Scientist: How does a nanobody grip exposed strands where charged side chains lie among small hydrophobic patches? That is the problem at this site on osmotically inducible protein OsmC from Bacteroidota.

The target sequence is: MTTANTVYTGELRTSSTHVKSGNELITDAPTDNHGKGETFSPTDLVATALGACMLTVMGIWARRESIDLKDTKVETTKVMASNPRRVAEVHIDFQFPESLQMSDEQWAKMKDVALSCPVAKSLHSDLKQVVNFNQ

The starting nanobody, numbered sequentially along its chain, is: EVQLVESGGGLVQAGGSLRLSCAASGFTSSNGKSYWYRQAPGKQRVVVASIGGWGFKSYSNSVKGRFTISRDNAKNTVYLQMNSLKPEDTAVYYCARPDASSSSGFRHWGQGTQVTVSS

This is the structural model for those sequences.
């Protein structure tokens, strides 16, 4: 089954339909690449996917441990490089709910799970992943 | 166009305190992600602290508990309060911000301010 169908809709924008669900995702080029900057660029999606993947695998782990991670927040920062134009770094900064209480062993395991998520494993090795859990 | 200007560096004895300031201009948002880096002589420039749009603060292990990053959005200024300074904190301190005006994510640097901690 095809994952998504994508159409170039003009004006440096795309529309992608997730085939199984029918949900839509729209991209725009950043303003310094002649886009309007009104929504996620393709490289913003790369950066955002890393944070989302980490949260997802942490959530799976937490469910098995009967730990509630609801309202865990992530700030994602994309850092670009030139020659070639690429994502050089993605910074992931977590903020956990104040009510969250875990042992040192649970913290260590959860961090290992997050850092080993499928997106983290799939990105180019030259892309620097800078992750701050702010425990 | 876009500009970051650090200030507040100087010479201080071990155990002392300094407060660094980073005034930003030309950026489209005053509450974007901001960083403090430092570069010790002969060393690479490394992250010391950061503050994000939701106010998330992050610190390197070497400064956690001693340094505090803060922000005054009205003045478009980010601060680094450095307490219990050690000779190992001697470095040029730089502030940095991604270029939010282009949404490209390229990082801008200030000129740096020297901090020297004497034993």
């Amino acid at each position: 089954m095809t994952t998504a169908n994508t159409v170039y809709t003009g004006e440096l924008r795309t529309s992608s339909t997730h085939v199984k669900s029918g949900n839509e995702l729209i991209t725009d080029a950043p303003t310094d690449n002649h886009g309007k900057g009104e929504t996620f660029s393709p490289t913003d999606l790369v950066a955002t996917a890393l944070g989302a993947c980490m949260l997802t695998v942490m959530g799976i782990w937490a469910r098995r441990e009967s730990i509630d991670l609801k309202d865990t927040k992530v700030e994602t920062t994309k850092v670009m490089a030139s020659n070639p134009r690429r994502v050089a770094e993605v910074h992931i900064d977590f903020q956990f709910p104040e009510s969250l209480q875990m042992s040192d062993e649970q913290w260590a395991k959860m961090k290992d799970v997050a850092l080993s998520c499928p997106v983290a494993k799939s990105l180019h090795s030259d892309l620097k992943q800078v992750v701050n859990f702010n425990q | 166009e876009v500009q970051l200007v650090e200030s507040g560096g100087g010479l201080v004895q071990a155990g002392g305190s300094l407060r660094l300031s980073c005034a930003a201009s030309g950026f489209t948002s005053s509450n974007g992600k901001s960083y403090w880096y430092r570069q010790a002589p002969g060393k690479q420039r490394v992250v010391v602290a950061s503050i994000g749009g939701w106010g998330f603060k992050s610190y390197s292990n070497s400064v956690k508990g001693r340094f505090t990053i803060s922000r005054d959005n009205a003045k478009n200024t980010v601060y680094l309060q450095m307490n219990s300074l050690k000779p190992e904190d001697t470095a040029v301190y730089y502030c940095a911000r991604p270029d939010a005006s282009s949404s490209s994510g390229f990082r801008h640097w200030g000129q740096g301010t020297q901090v020297t901690v004497s034993s």

Colleague: It has to cover nonpolar surface while giving partners to any polar groups it buries. All structures and binding effects here are predictions and may be mistaken.

Scientist: What does Gly55Asn + Phe56Glu + Phe106Leu do to the binder?

Colleague: In CDR2, Gly55 grazes target Glu75, and Phe56 rests on target Lys73, Glu75 and Gln95. In CDR3, Phe106 covers target Met80 and Ala81. This design is predicted to bind far worse, with no reliable pose. Placing an acid beside Glu75 may contribute, but the mutations cannot be separated.

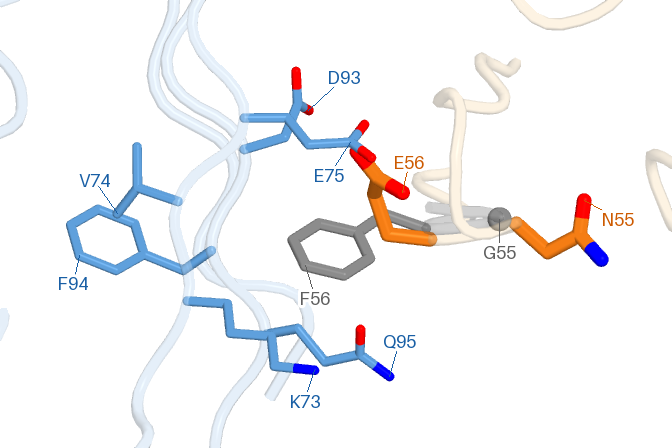
Phe56Glu and Gly55Asn are overlaid on the earlier pose, with old side chains gray, new ones orange, and target residues including Lys73, Glu75 and Gln95 blue. Throughout, dashed lines are the polar contacts of just the one model drawn; a bond that most other predictions lack is treated as absent in the text.

Scientist: And Lys33Pro + Lys57Gly + Ser103Thr?

Colleague: Lys33 in CDR1 forms a salt bridge with target Asp93, Lys57 brushes target Asn134, and Ser103 meets target Pro30. The combination is expected to hurt greatly, and no dependable complex emerges. Proline cannot make that bridge and may distort the backbone, though the other mutations could matter too.

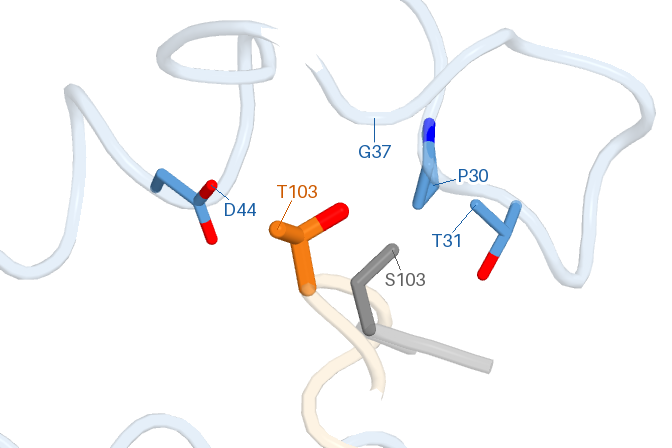
Ser103Thr is shown near target Pro30, Thr31 and Gly37.

Scientist: What about Pro98Val?

Colleague: Pro98, early in CDR3, sits against target Thr77. The mutation is computed to be highly favorable and enters the working design. Valine touches the same residue, so the contacts do not explain the gain. Releasing proline's backbone constraint may let the loop settle better.

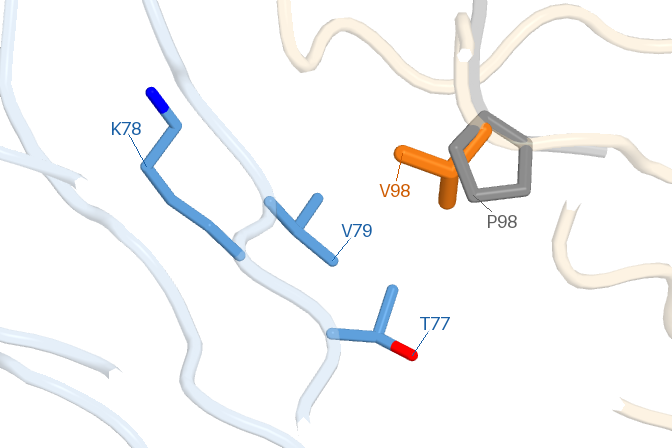
Pro98Val appears beside target Thr77, Lys78 and Val79.

Scientist: How does Tyr35Asn + Ala100Phe + Ser103Val fare?

Colleague: Tyr35 in CDR1 lies against target His91 and hydrogen-bonds to it. Ala100 has no stable partner, and Ser103 now skims target Ala29, Pro30 and Lys78. The design is predicted to bind much worse. Asn35 loses hold of the target, Phe100 and Val103 make only glancing contact, and binder Ser58 trades its hydrogen bond to target Asp93 for one to Asn132. Losing the tyrosine is a plausible cause, even though binder Lys33 picks up a bond to His91.

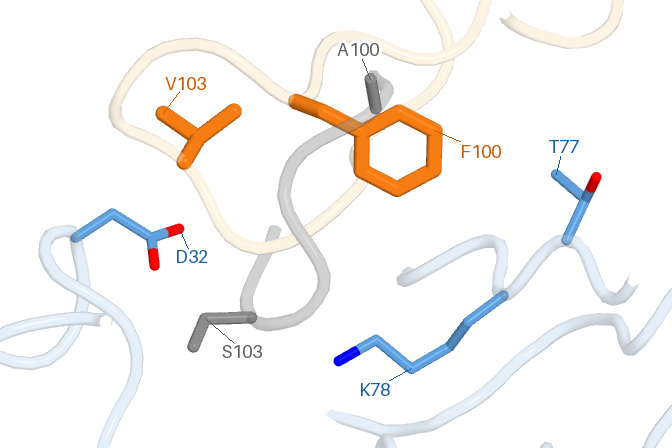
Ser103Val and Ala100Phe are shown with target Asp32, Thr77 and Lys78, the old binder overlaid on the new pose.

Scientist: What happens with Gly105Ile?

Colleague: Gly105 in CDR3 makes a backbone-to-backbone hydrogen bond with target Met80. Isoleucine is expected to hurt severely, leaving the pose uncertain. A side chain branched so near the backbone may crowd this close pairing.

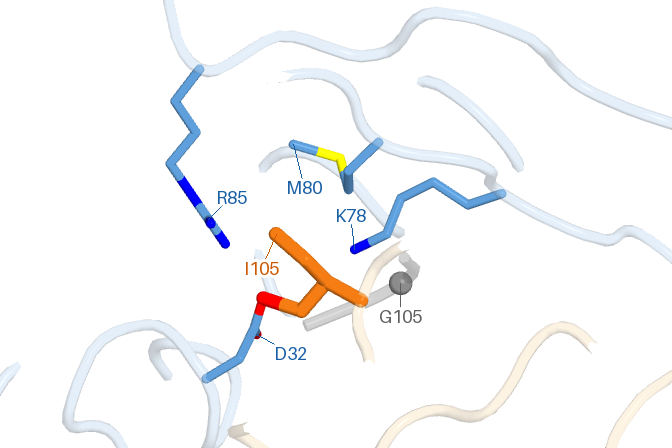
Gly105Ile is drawn with target Asp32, Lys78, Met80 and Arg85.

Scientist: And Ser103Gly?

Colleague: Ser103 only skims target Ala29, Pro30 and Lys78. Predicted binding is essentially unchanged, so serine stays. Gly103 and binder Ser104 gain backbone hydrogen bonds to target Lys78, and Ser104 also bonds to target Arg85. Added flexibility may offset those gains.

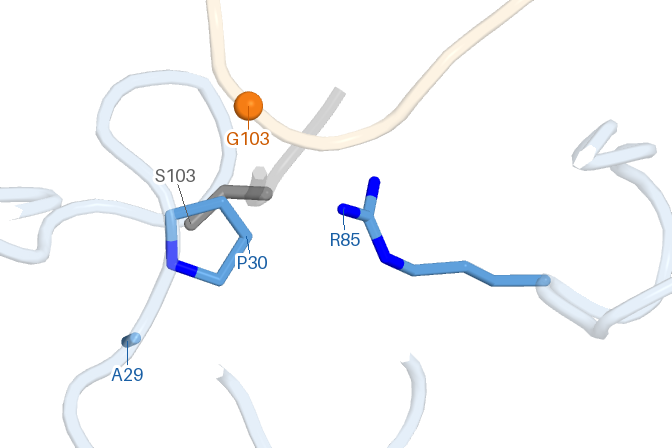
Ser103Gly appears near target Ala29, Pro30 and Arg85.

Scientist: What of Phe56Val + Ser101Thr + Ser102Gly?

Colleague: Phe56 now contacts target Lys73, Glu75, Phe94 and Gln95. In CDR3, Ser101 has no lasting contact, and Ser102 grazes target Pro30 and His34. Together the mutations are expected to help, and all join the working design. Val56 keeps Glu75 and Gln95, Thr101 remains unengaged, Gly102 brushes target Thr31, and binder Ser104 gains a backbone bond to target Lys78. Either a better CDR2 fit or a rearranged CDR3 could be responsible.

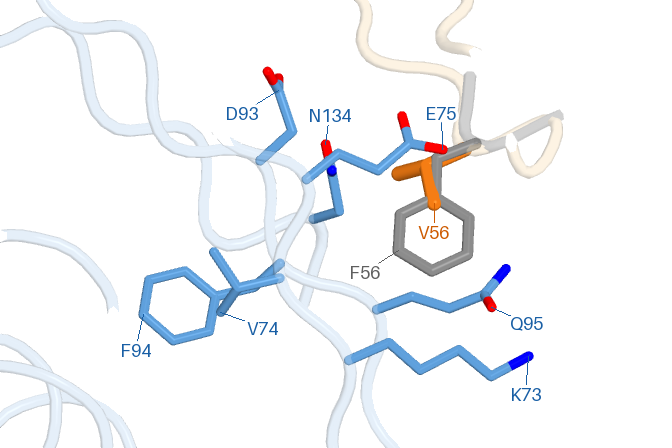
Phe56Val is shown among target Lys73, Glu75, Phe94 and Gln95.

Scientist: How about Lys33Arg + Gly52Asp + Gly53Val?

Colleague: Lys33 bridges to target Asp93 and leans on Thr77. In CDR2, Gly52 lightly touches target Glu75, which Gly53 engages through a backbone hydrogen bond. This design is computed to be strongly unfavorable and has no trustworthy pose. Arginine keeps the charge, so I suspect added bulk and acidity near Glu75, though no mutation is isolated.

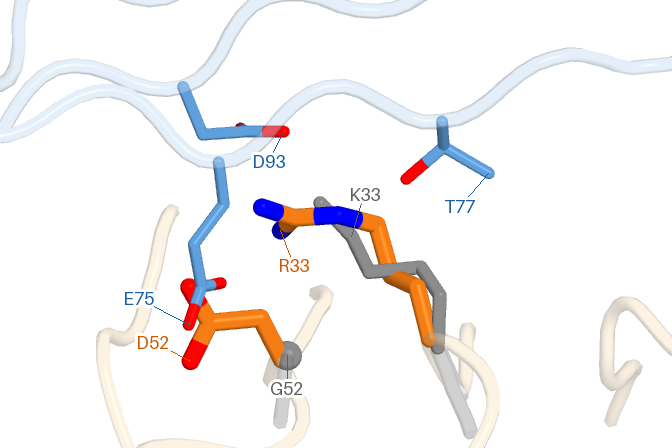
Lys33Arg and Gly52Asp are overlaid on the earlier pose beside target Glu75, Thr77 and Asp93.

Scientist: What does Gly105Phe do?

Colleague: Gly105 still pairs with the backbone of target Met80. With phenylalanine, the design is predicted to bind worse. The pairing survives and the ring meets target Lys78, but binder Ser104 loses its backbone bond to that lysine. As with isoleucine, bulk here seems to disturb the loop.

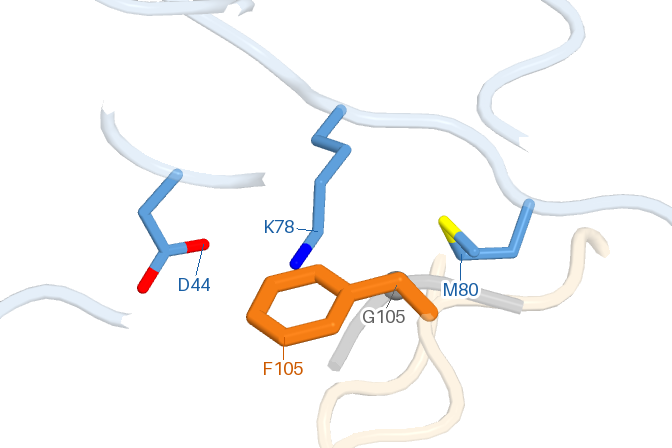
Gly105Phe appears with target Asp44, Lys78 and Met80.

Scientist: And Tyr35Asn + Gly102Asn + Ser103Val?

Colleague: Tyr35 holds target His91, while Gly102 and Ser103 brush target Thr31 and Asp32, respectively. The set is expected to hurt greatly. Asn102 gains backbone bonds to Thr31, Val103 settles against Asp32, and binder Lys33 bonds to His91, yet Asn35 has no stable partner. The missing tyrosine again looks costly, although both designs lacking it also carry Ser103Val.

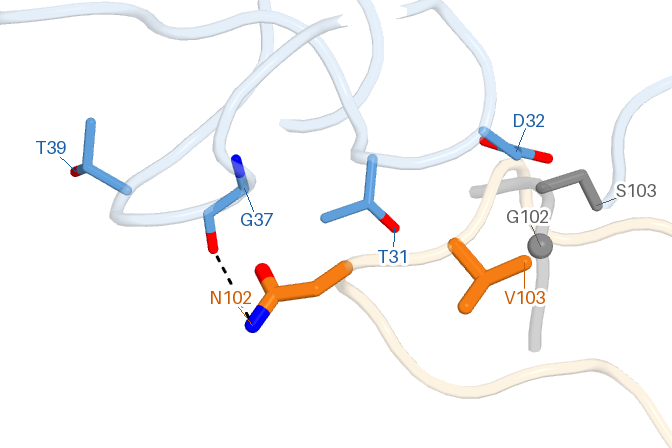
Gly102Asn and Ser103Val are shown near target Thr31, Asp32 and Gly37, the old binder overlaid on the new pose.

Scientist: What about Val56Ile?

Colleague: Val56 rests on target Glu75 and Gln95. The isoleucine design is predicted to bind better and becomes the working design. Ile56 keeps those contacts and also reaches target Asp93 and Phe94, suggesting that its extra carbon fills space valine leaves empty.

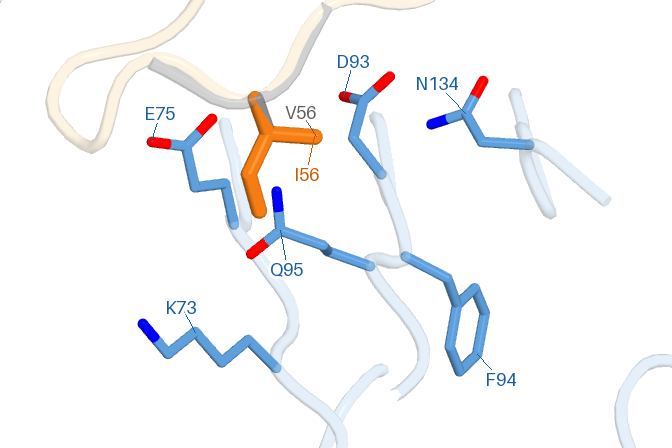
Val56Ile is drawn among target Glu75, Asp93, Phe94 and Gln95.

Scientist: And Ile56Tyr?

Colleague: Ile56 spans target Glu75, Asp93, Phe94 and Gln95. Tyrosine is computed to be very unfavorable. It contacts and hydrogen-bonds to target Lys73, but of the former partners keeps only Gln95. An exposed hydrogen bond probably cannot repay the lost packing.

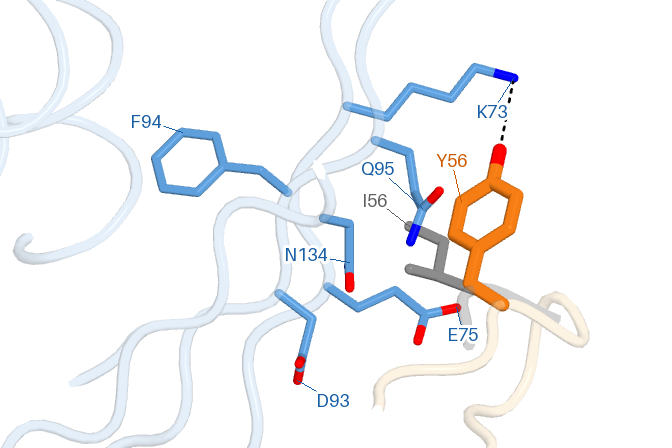
Ile56Tyr appears beside target Lys73, Glu75, Asp93 and Gln95.

Scientist: How does Ile56Asn + Gly105Lys + Phe106Tyr fare?

Colleague: Ile56 occupies that same patch, Gly105 pairs with target Met80, and Phe106 covers target Met80 and Ala81. The design is predicted to bind far worse, and its placement is unreliable. Greater polarity at the packing positions and crowding at binder position 105 could each contribute.

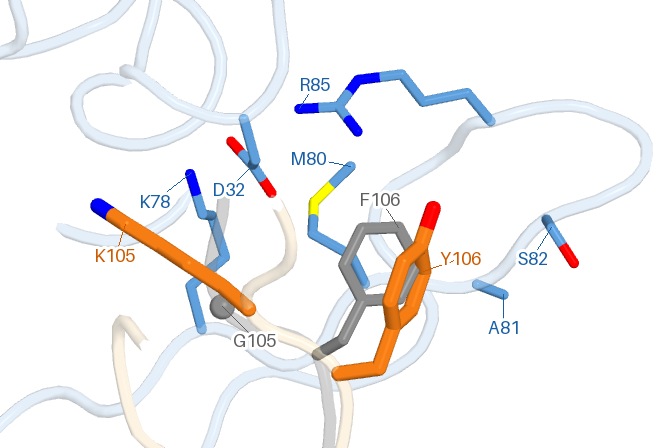
Phe106Tyr and Gly105Lys are shown near target Lys78, Met80 and Ala81.

Scientist: What happens with Val98Leu?

Colleague: Val98 sits against target Thr77. Leucine is expected to hurt. It keeps that contact and reaches target Val79, but binder Ser104 loses its backbone bond to target Lys78. The longer side chain may nudge CDR3 out of position.

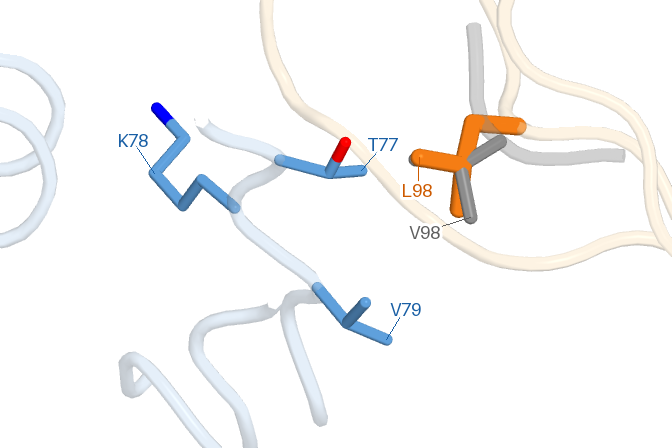
Val98Leu is drawn beside target Thr77, Lys78 and Val79.

Scientist: And Trp54Phe?

Colleague: Trp54 in CDR2 lies across target Lys73 and Glu75, with a backbone hydrogen bond to the latter. The mutation is computed to be unfavorable. Phe54 retains those interactions, but binder Ile56 loses contact with target Asp93. The larger indole may help seat the loop.

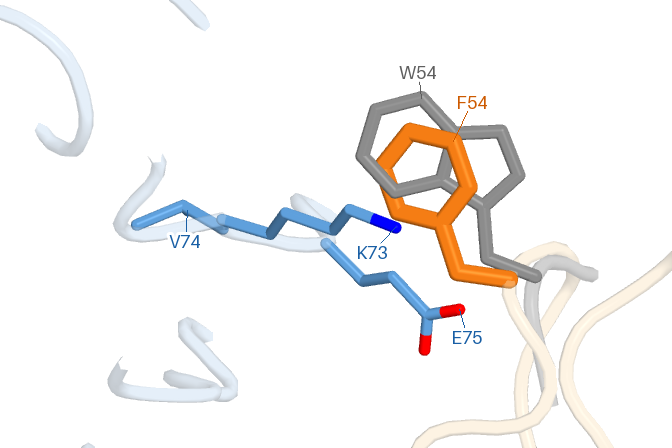
Trp54Phe appears with target Lys73, Val74 and Glu75.

Scientist: Which design comes out best overall?

Colleague: The one carrying Phe56Ile + Pro98Val + Ser101Thr + Ser102Gly. It is predicted to bind far better than the start, with a confidently modelled interface.

Its sequence is: EVQLVESGGGLVQAGGSLRLSCAASGFTSSNGKSYWYRQAPGKQRVVVASIGGWGIKSYSNSVKGRFTISRDNAKNTVYLQMNSLKPEDTAVYYCARVDATGSSGFRHWGQGTQVTVSS

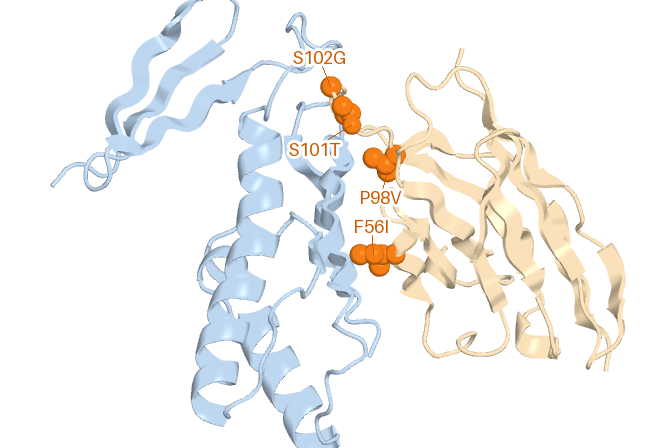
The whole final complex shows the target in pale blue and the binder in pale orange, with side chains that differ from the start as orange spheres.

Scientist: So what does this target want from a binder?

Colleague: The predictions favor closely sized hydrophobic side chains: binder Val98 against target Thr77, Ile56 among target Glu75, Asp93, Phe94 and Gln95, and Trp54 across target Lys73 and Glu75. They also favor glycine at binder position 105, where the backbone pairs with target Met80. Single mutations support each choice.

Evidence from combined mutations, which is less direct, favors keeping binder Lys33 for target Asp93, Tyr35 for target His91, Gly52 and Gly53 beside target Glu75, and Phe106 over target Met80 and Ala81. In the model, binder Ser58 also bonds to target Asp93 and Asn134, Ser104 to target Asp32, Lys78 and Arg85, and Arg107 bridges to target Glu89, though no mutation tests these.

On the binder, the predictions argue against proline or leucine at 98, tyrosine at 56, a smaller ring at 54 and bulk at 105. They favor added contacts that preserve the packing and backbone bonds already in place.